# Nanobody design against the bacterial RNA-binding protein KhpA

Target sequence: MKPLLEHMVKALVDHPDEIQVKEVIEGQTLRLQLFVHTDDIGKVIGKQGKTARAIRTVLSAAPSPHKRVQLDIME

Starting nanobody, numbered sequentially along the chain: QLQLVESGGGLVQAGGSMRLSCAASGFSDILRMGWHRQAPGKQRELVAKILDQNIKYDDSVKGRFTISRDNTKNTVYLQMNSLKVEDTAVYYCAARVYIGGRSTDYWGQGTQVTVSS

Predicted starting complex, target first:
Amino acid sequence: MKPLLEHMVKALVDHPDEIQVKEVIEGQTLRLQLFVHTDDIGKVIGKQGKTARAIRTVLSAAPSPHKRVQLDIME
Amino acid sequence: QLQLVESGGGLVQAGGSMRLSCAASGFSDILRMGWHRQAPGKQRELVAKILDQNIKYDDSVKGRFTISRDNTKNTVYLQMNSLKVEDTAVYYCAARVYIGGRSTDYWGQGTQVTVSS
Repeated sequence: MKPLLEHMVKALVDHPDEIQVKEVIEGQTLRLQLFVHTDDIGKVIGKQGKTARAIRTVLSAAPSPHKRVQLDIME
Repeated sequence: QLQLVESGGGLVQAGGSMRLSCAASGFSDILRMGWHRQAPGKQRELVAKILDQNIKYDDSVKGRFTISRDNTKNTVYLQMNSLKVEDTAVYYCAARVYIGGRSTDYWGQGTQVTVSS
């Protein structure tokens, strides 16, 4: 899940070297905490949240040993 | 005209409840909305913020305060329950806006919340 998220986000941002993903396991949920450059947060979320929703759709469709995968866009 | 307008502040007894609202007008692409507060003689501190689906609260208000956001109205709310005298402060609405490839912070004028014992 982490490499998949990193791959998608690298295509969206102007500062790919600032990308960090932290994996946090909470019960049956894998929580992905995404950190990007502050000027790239808007690119990851997208207008009306459409880009973030698309990223979540891709993550939910990918094979995972966890019951739920959650994406947190962090600042 | 870019404006953040707070409403709902005032005087309340300890143990009481109050709801603050902040309407954003003239903005496009608001990323984060939130509330900060400044008590007399103290620095402005985060109370609560909401970015996308991620909500963060200051530890002193967890379980008592609830932030919510209506993106169709560009409005953020703060429901404050079980108020304490320590919650007395000016409460500021804050928004982080994406404009021209950059993120910029905007602040409201603030609304006074006074909690009496």

All structures and binding effects described here are computed predictions, not laboratory measurements.

## Loops facing the target's helices

What does lysine in place of the binder's Tyr98 do? This CDR3 tyrosine rests on target Gly42 and hydrogen-bonds to target Lys43.

Result: Computed binding goes down sharply, and the binder cannot be placed reliably. The added positive charge may repel target Lys43.

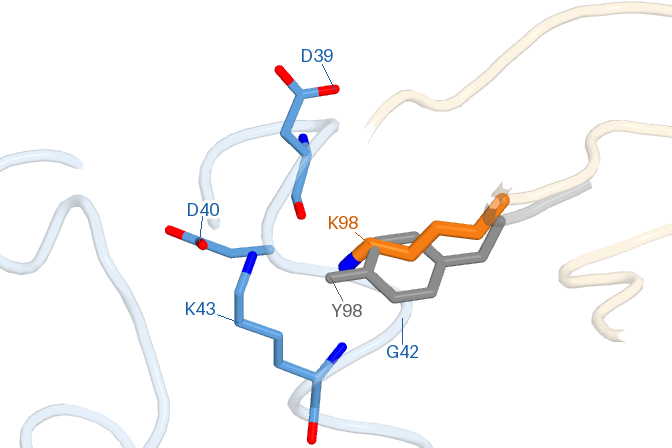
Lysine in place of Tyr98, overlaid on the earlier pose near target Gly42 and Lys43, with the old side chain gray, the new one orange and target residues blue. Dashes in these pictures mark polar contacts in a single prediction; the description keeps to bonds found in a majority of the models.

How does leucine fare in place of Asp52, a CDR2 residue that forms a salt bridge with target Arg56?

Result: The calculation disfavors it. The pose is uncertain, but leucine cannot pair with arginine's charge, a likely cost.

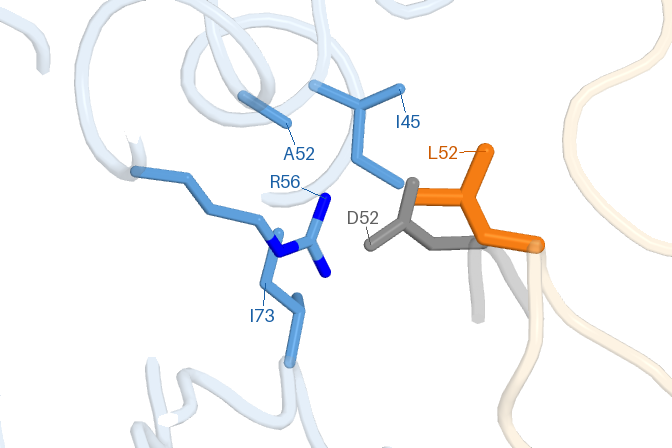
Leucine in place of Asp52, near target Ile45 and Arg56.

What about aspartate in place of Tyr98, together with threonine in place of Ser103? The tyrosine touches target Gly42 and Lys43, while the serine hydrogen-bonds with target Thr38 and Asp39.

Result: The pair is predicted to be tolerated, without gain, so the starting design remains the running best. Asp98 only grazes its neighbors, Thr103 lies against target Thr38 and hydrogen-bonds to target Asp39, and binder Arg96 loses its bond to that Thr38. Aspartate may suit the nearby positive charge better than lysine does, or Thr103 may compensate.

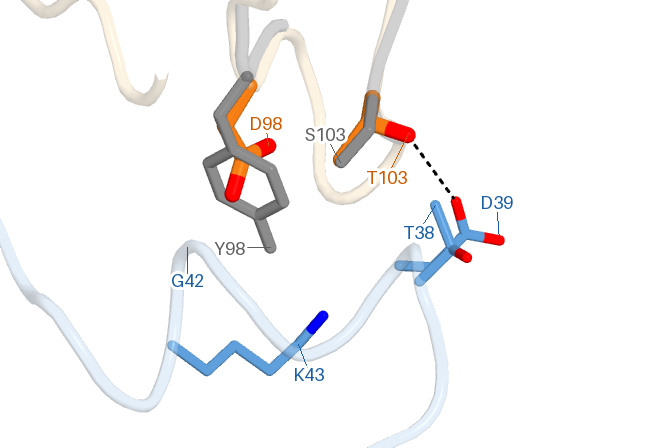
Aspartate in place of Tyr98 and threonine in place of Ser103, with target Thr38, Asp39, Gly42 and Lys43.

## The rim at CDR1 and CDR3

What follows from isoleucine in place of Asp29, a CDR1 residue that just brushes target Lys47?

Result: Computed binding is about unchanged, and the edit is not kept. Ile29 settles against target Gly46 and Lys47. Contacts gained elsewhere may be offset by losses, including the salt bridge from binder Lys49 to target Glu75.

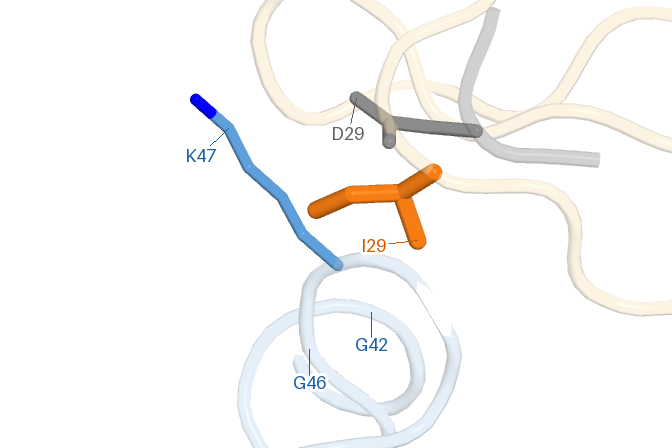
Isoleucine in place of Asp29, beside target Gly42, Gly46 and Lys47.

Does serine in place of Ile99 matter? This CDR3 isoleucine has no lasting contact with the target.

Result: The edit is predicted to be neutral and is left behind. Serine makes no stable contact either, which probably explains why.

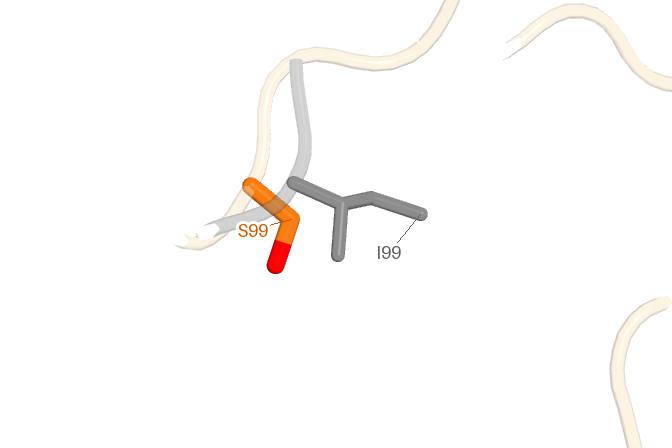
Serine in place of Ile99, with no target residue close enough to draw.

How does the design fare with phenylalanine in place of Asp29, which only skims target Lys47?

Result: This is a predicted gain, and the design becomes the running best. Phe29 covers target Gly42, Gly46 and Lys47. Glycines leave the backbone exposed, plausibly offering a good seat for a flat ring.

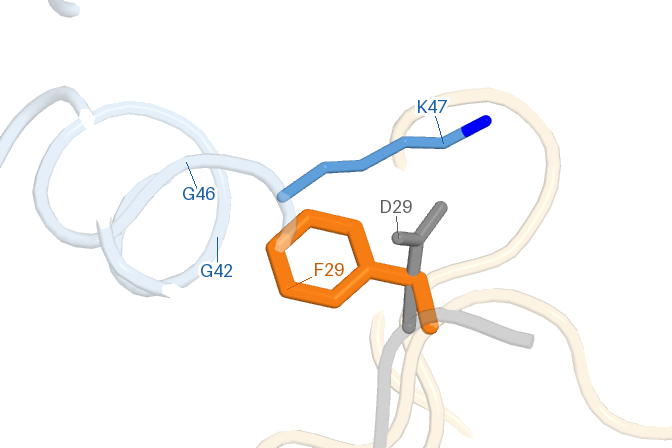
Phenylalanine in place of Asp29, with target Gly42, Gly46 and Lys47.

## Charge pairs, the glycine patch and the strand

What happens with asparagine in place of Asp52 and serine in place of Arg96? The aspartate touches target Ile45 and pairs with target Arg56, while the CDR3 arginine pairs with target Glu75.

Result: Together they are predicted to destabilize the complex greatly, and no dependable pose emerges. Lost charge pairing may contribute, but neither edit can be blamed alone.

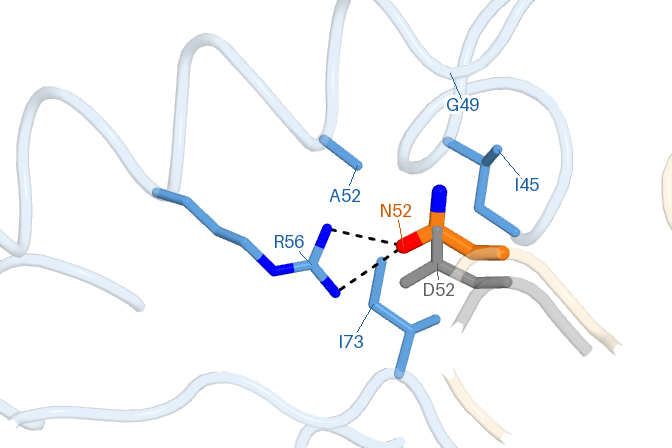
Asparagine in place of Asp52, near target Ile45 and Arg56.

What is the effect of asparagine in place of Phe29, whose ring lies across target Gly42, Gly46 and Lys47?

Result: Computed binding goes down. Asn29 holds no consistent contact, probably because a small polar amide cannot replace the ring's broad surface.

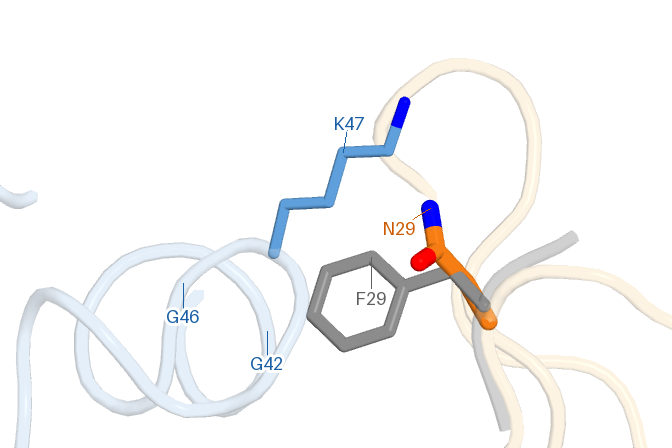
Asparagine in place of Phe29, with target Gly42, Gly46 and Lys47.

And aspartate in place of Asn54? This CDR2 asparagine leans on target Asp72 and hydrogen-bonds to the backbone of Ile73 in a target strand.

Result: The edit is predicted to be damaging. Asp54 loses both contacts, perhaps because it lacks the amide's hydrogen-bond donor and is repelled by target Asp72.

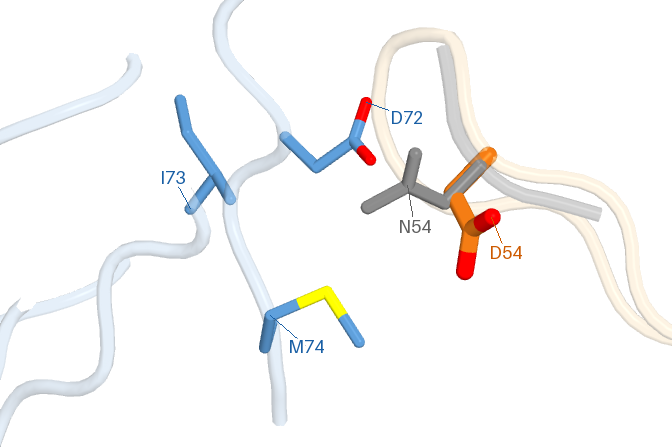
Aspartate in place of Asn54, beside target Asp72, Ile73 and Met74.

What comes of glutamate in place of Asp52, with isoleucine in place of Thr104? The aspartate meets target Ile45 and Arg56, whereas the CDR3 threonine has no regular target partner.

Result: The calculation favors the pair, and both join Phe29 in the running best. Glu52 keeps the packing and salt bridge, and Ile104 makes no lasting contact. Binder Phe29 now reaches target Ile45 and binder Arg32 rests against target Glu75, while binder Gln53 leaves target Arg56. The longer acid may let the loops settle differently, though the two edits' effects are not separated.

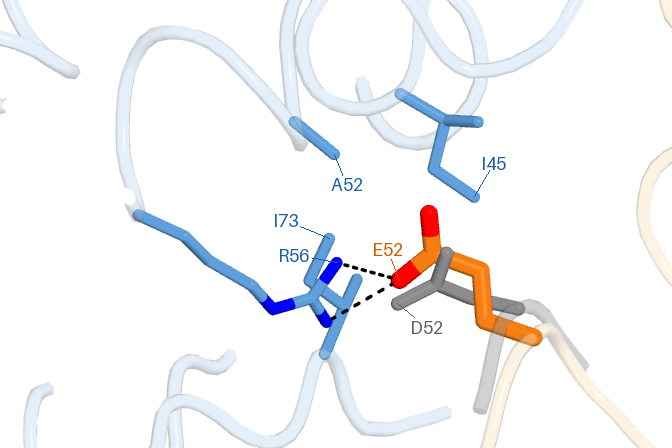
Glutamate in place of Asp52, near target Ile45 and Arg56.

How does tyrosine behave in place of Glu52, which lies against target Ile45 and pairs with target Arg56?

Result: A large predicted loss follows. Tyr52 touches target Ile45, Ala52 and Arg56, but a hydrogen bond replaces the salt bridge, and binder Phe29 slips off target Ile45. Extra packing apparently cannot substitute for the charge.

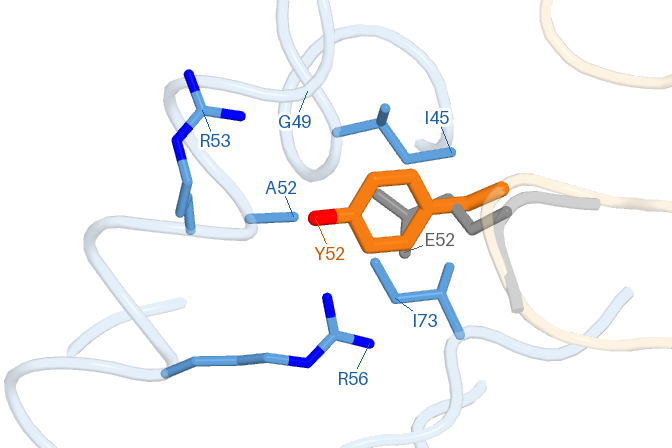
Tyrosine in place of Glu52, with target Ile45, Ala52 and Arg56.

What if the binder has aspartate in place of both Phe29 and Glu52? The ring spans target Gly42, Ile45, Gly46 and Lys47, and the glutamate meets target Ile45 and Arg56.

Result: This design is strongly disfavored by the calculation. Asp29 scarcely reaches target Lys47 and Gln48. Asp52 keeps the salt bridge but loses target Ile45, while binder Gln53 returns to target Arg56. Reduced nonpolar packing is a likely cause.

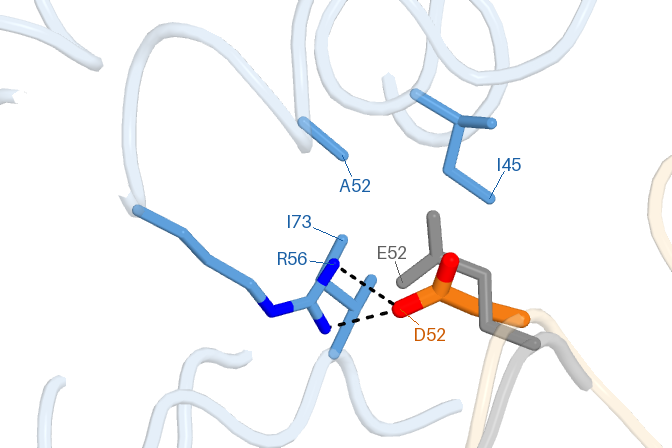
Aspartate in place of Glu52, near target Ile45 and Arg56.

## Around target Asp39, Ile45 and Glu75

What does leucine in place of Arg96 do? This binder arginine hydrogen-bonds to target Thr38 and forms a salt bridge with target Glu75.

Result: Computed binding goes up sharply, and Leu96 enters the running best. It makes only glancing contact with target Thr38, Ile41 and Glu75, so the contacts do not explain the gain. Possibly arginine is costly to bury where binder Arg32 and Lys49 already pair with the same glutamate.

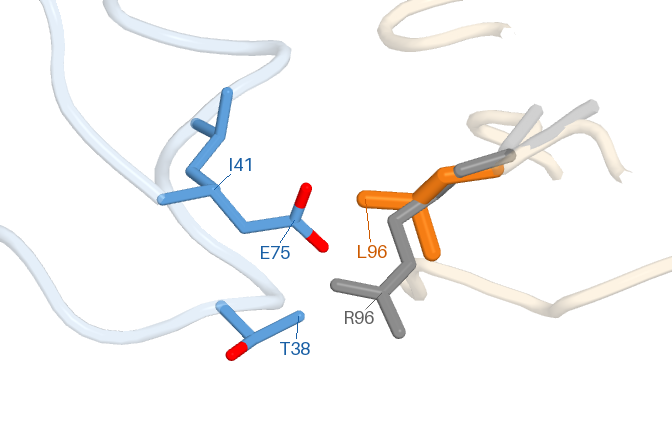
Leucine in place of Arg96, with target Thr38, Ile41 and Glu75.

What about asparagine in place of Arg102, a CDR3 residue that lies against target Asp39 in a salt bridge?

Result: The edit is predicted to be severely damaging. Asn102 has no stable contact, and binder Gly101 loses its backbone hydrogen bond to target Lys43. The long, charged arginine probably anchors this stretch of loop.

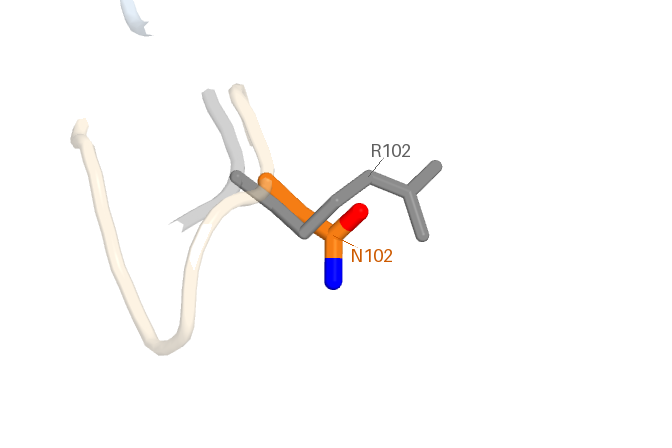
Asparagine in place of Arg102, with the old binder overlaid on the new pose and no target residue near enough to draw.

How do methionine in place of Leu51 and isoleucine in place of Glu52 fare together? The CDR2 leucine contacts target Ile41, Ile73 and Glu75, and the glutamate meets target Ile45 and Arg56.

Result: The predicted loss is large. Met51 trades target Ile41 for target Met74, while Ile52 retains only target Ile45. The missing salt bridge is a plausible cause, though methionine may share the blame.

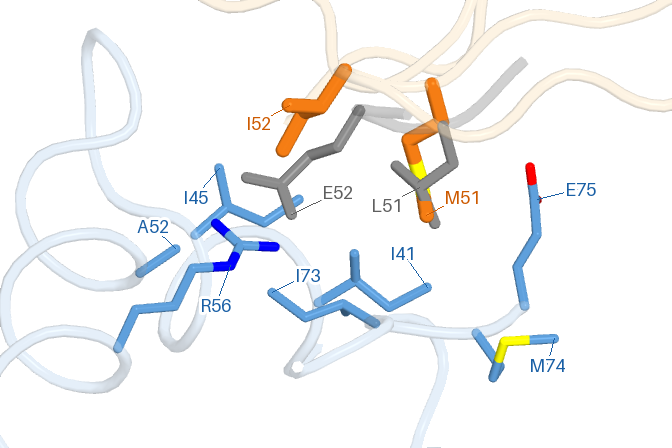
Methionine in place of Leu51 and isoleucine in place of Glu52, with target Ile41, Ile45, Arg56 and Met74.

What does aspartate in place of Phe29 do on its own? The ring sits on target Gly42, Ile45, Gly46 and Lys47.

Result: It is predicted to destabilize the complex. Asp29 touches target Lys47 and hydrogen-bonds to the backbone of target Gln48. Among other shifts, binder Tyr98 loses its bond to target Lys43. The new contacts seem not to repay the loss of the ring.

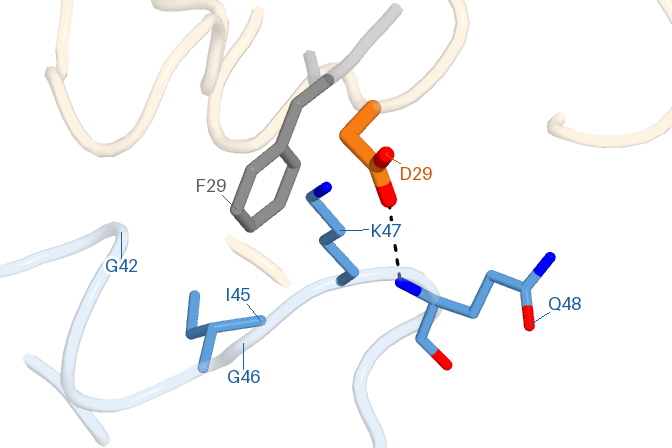
Aspartate in place of Phe29, near target Gly42, Ile45, Gly46, Lys47 and Gln48.

## The whole interface

The best design overall carries Phe29, Glu52, Leu96 and Ile104, and shows a large predicted gain over the start.

Final sequence: QLQLVESGGGLVQAGGSMRLSCAASGFSFILRMGWHRQAPGKQRELVAKILEQNIKYDDSVKGRFTISRDNTKNTVYLQMNSLKVEDTAVYYCAALVYIGGRSIDYWGQGTQVTVSS

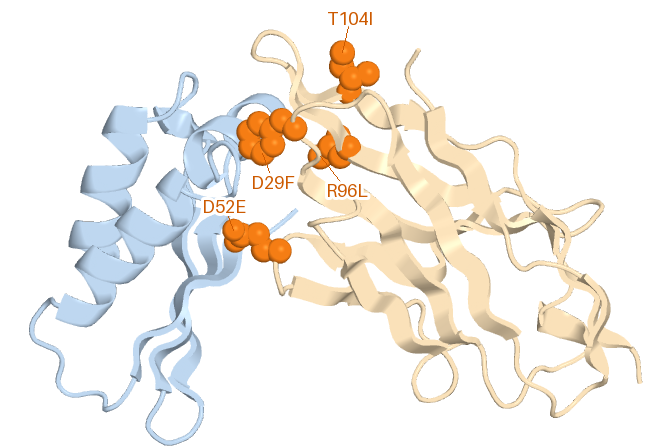
The final complex, with the target pale blue, the binder pale orange and side chains that differ from the start as orange spheres.

The predictions favor a binder with an aromatic ring at position 29, over the target's glycine patch, and two complementary charges: an acid at 52 facing target Arg56, and arginine at 102 facing target Asp39. They also prefer asparagine to aspartate at 54, beside the target strand, and leucine to arginine at 96, so not every salt bridge is worth keeping. In the final model, binder Leu31 and Leu51 cover target Ile41, binder Arg32 and Lys49 pair with target Glu75, and binder Tyr98 and Ser103 hydrogen-bond to the target's helical residues.

The calculations argue against small polar residues at binder position 29, uncharged ones at 52, lysine at 98 and asparagine at 102.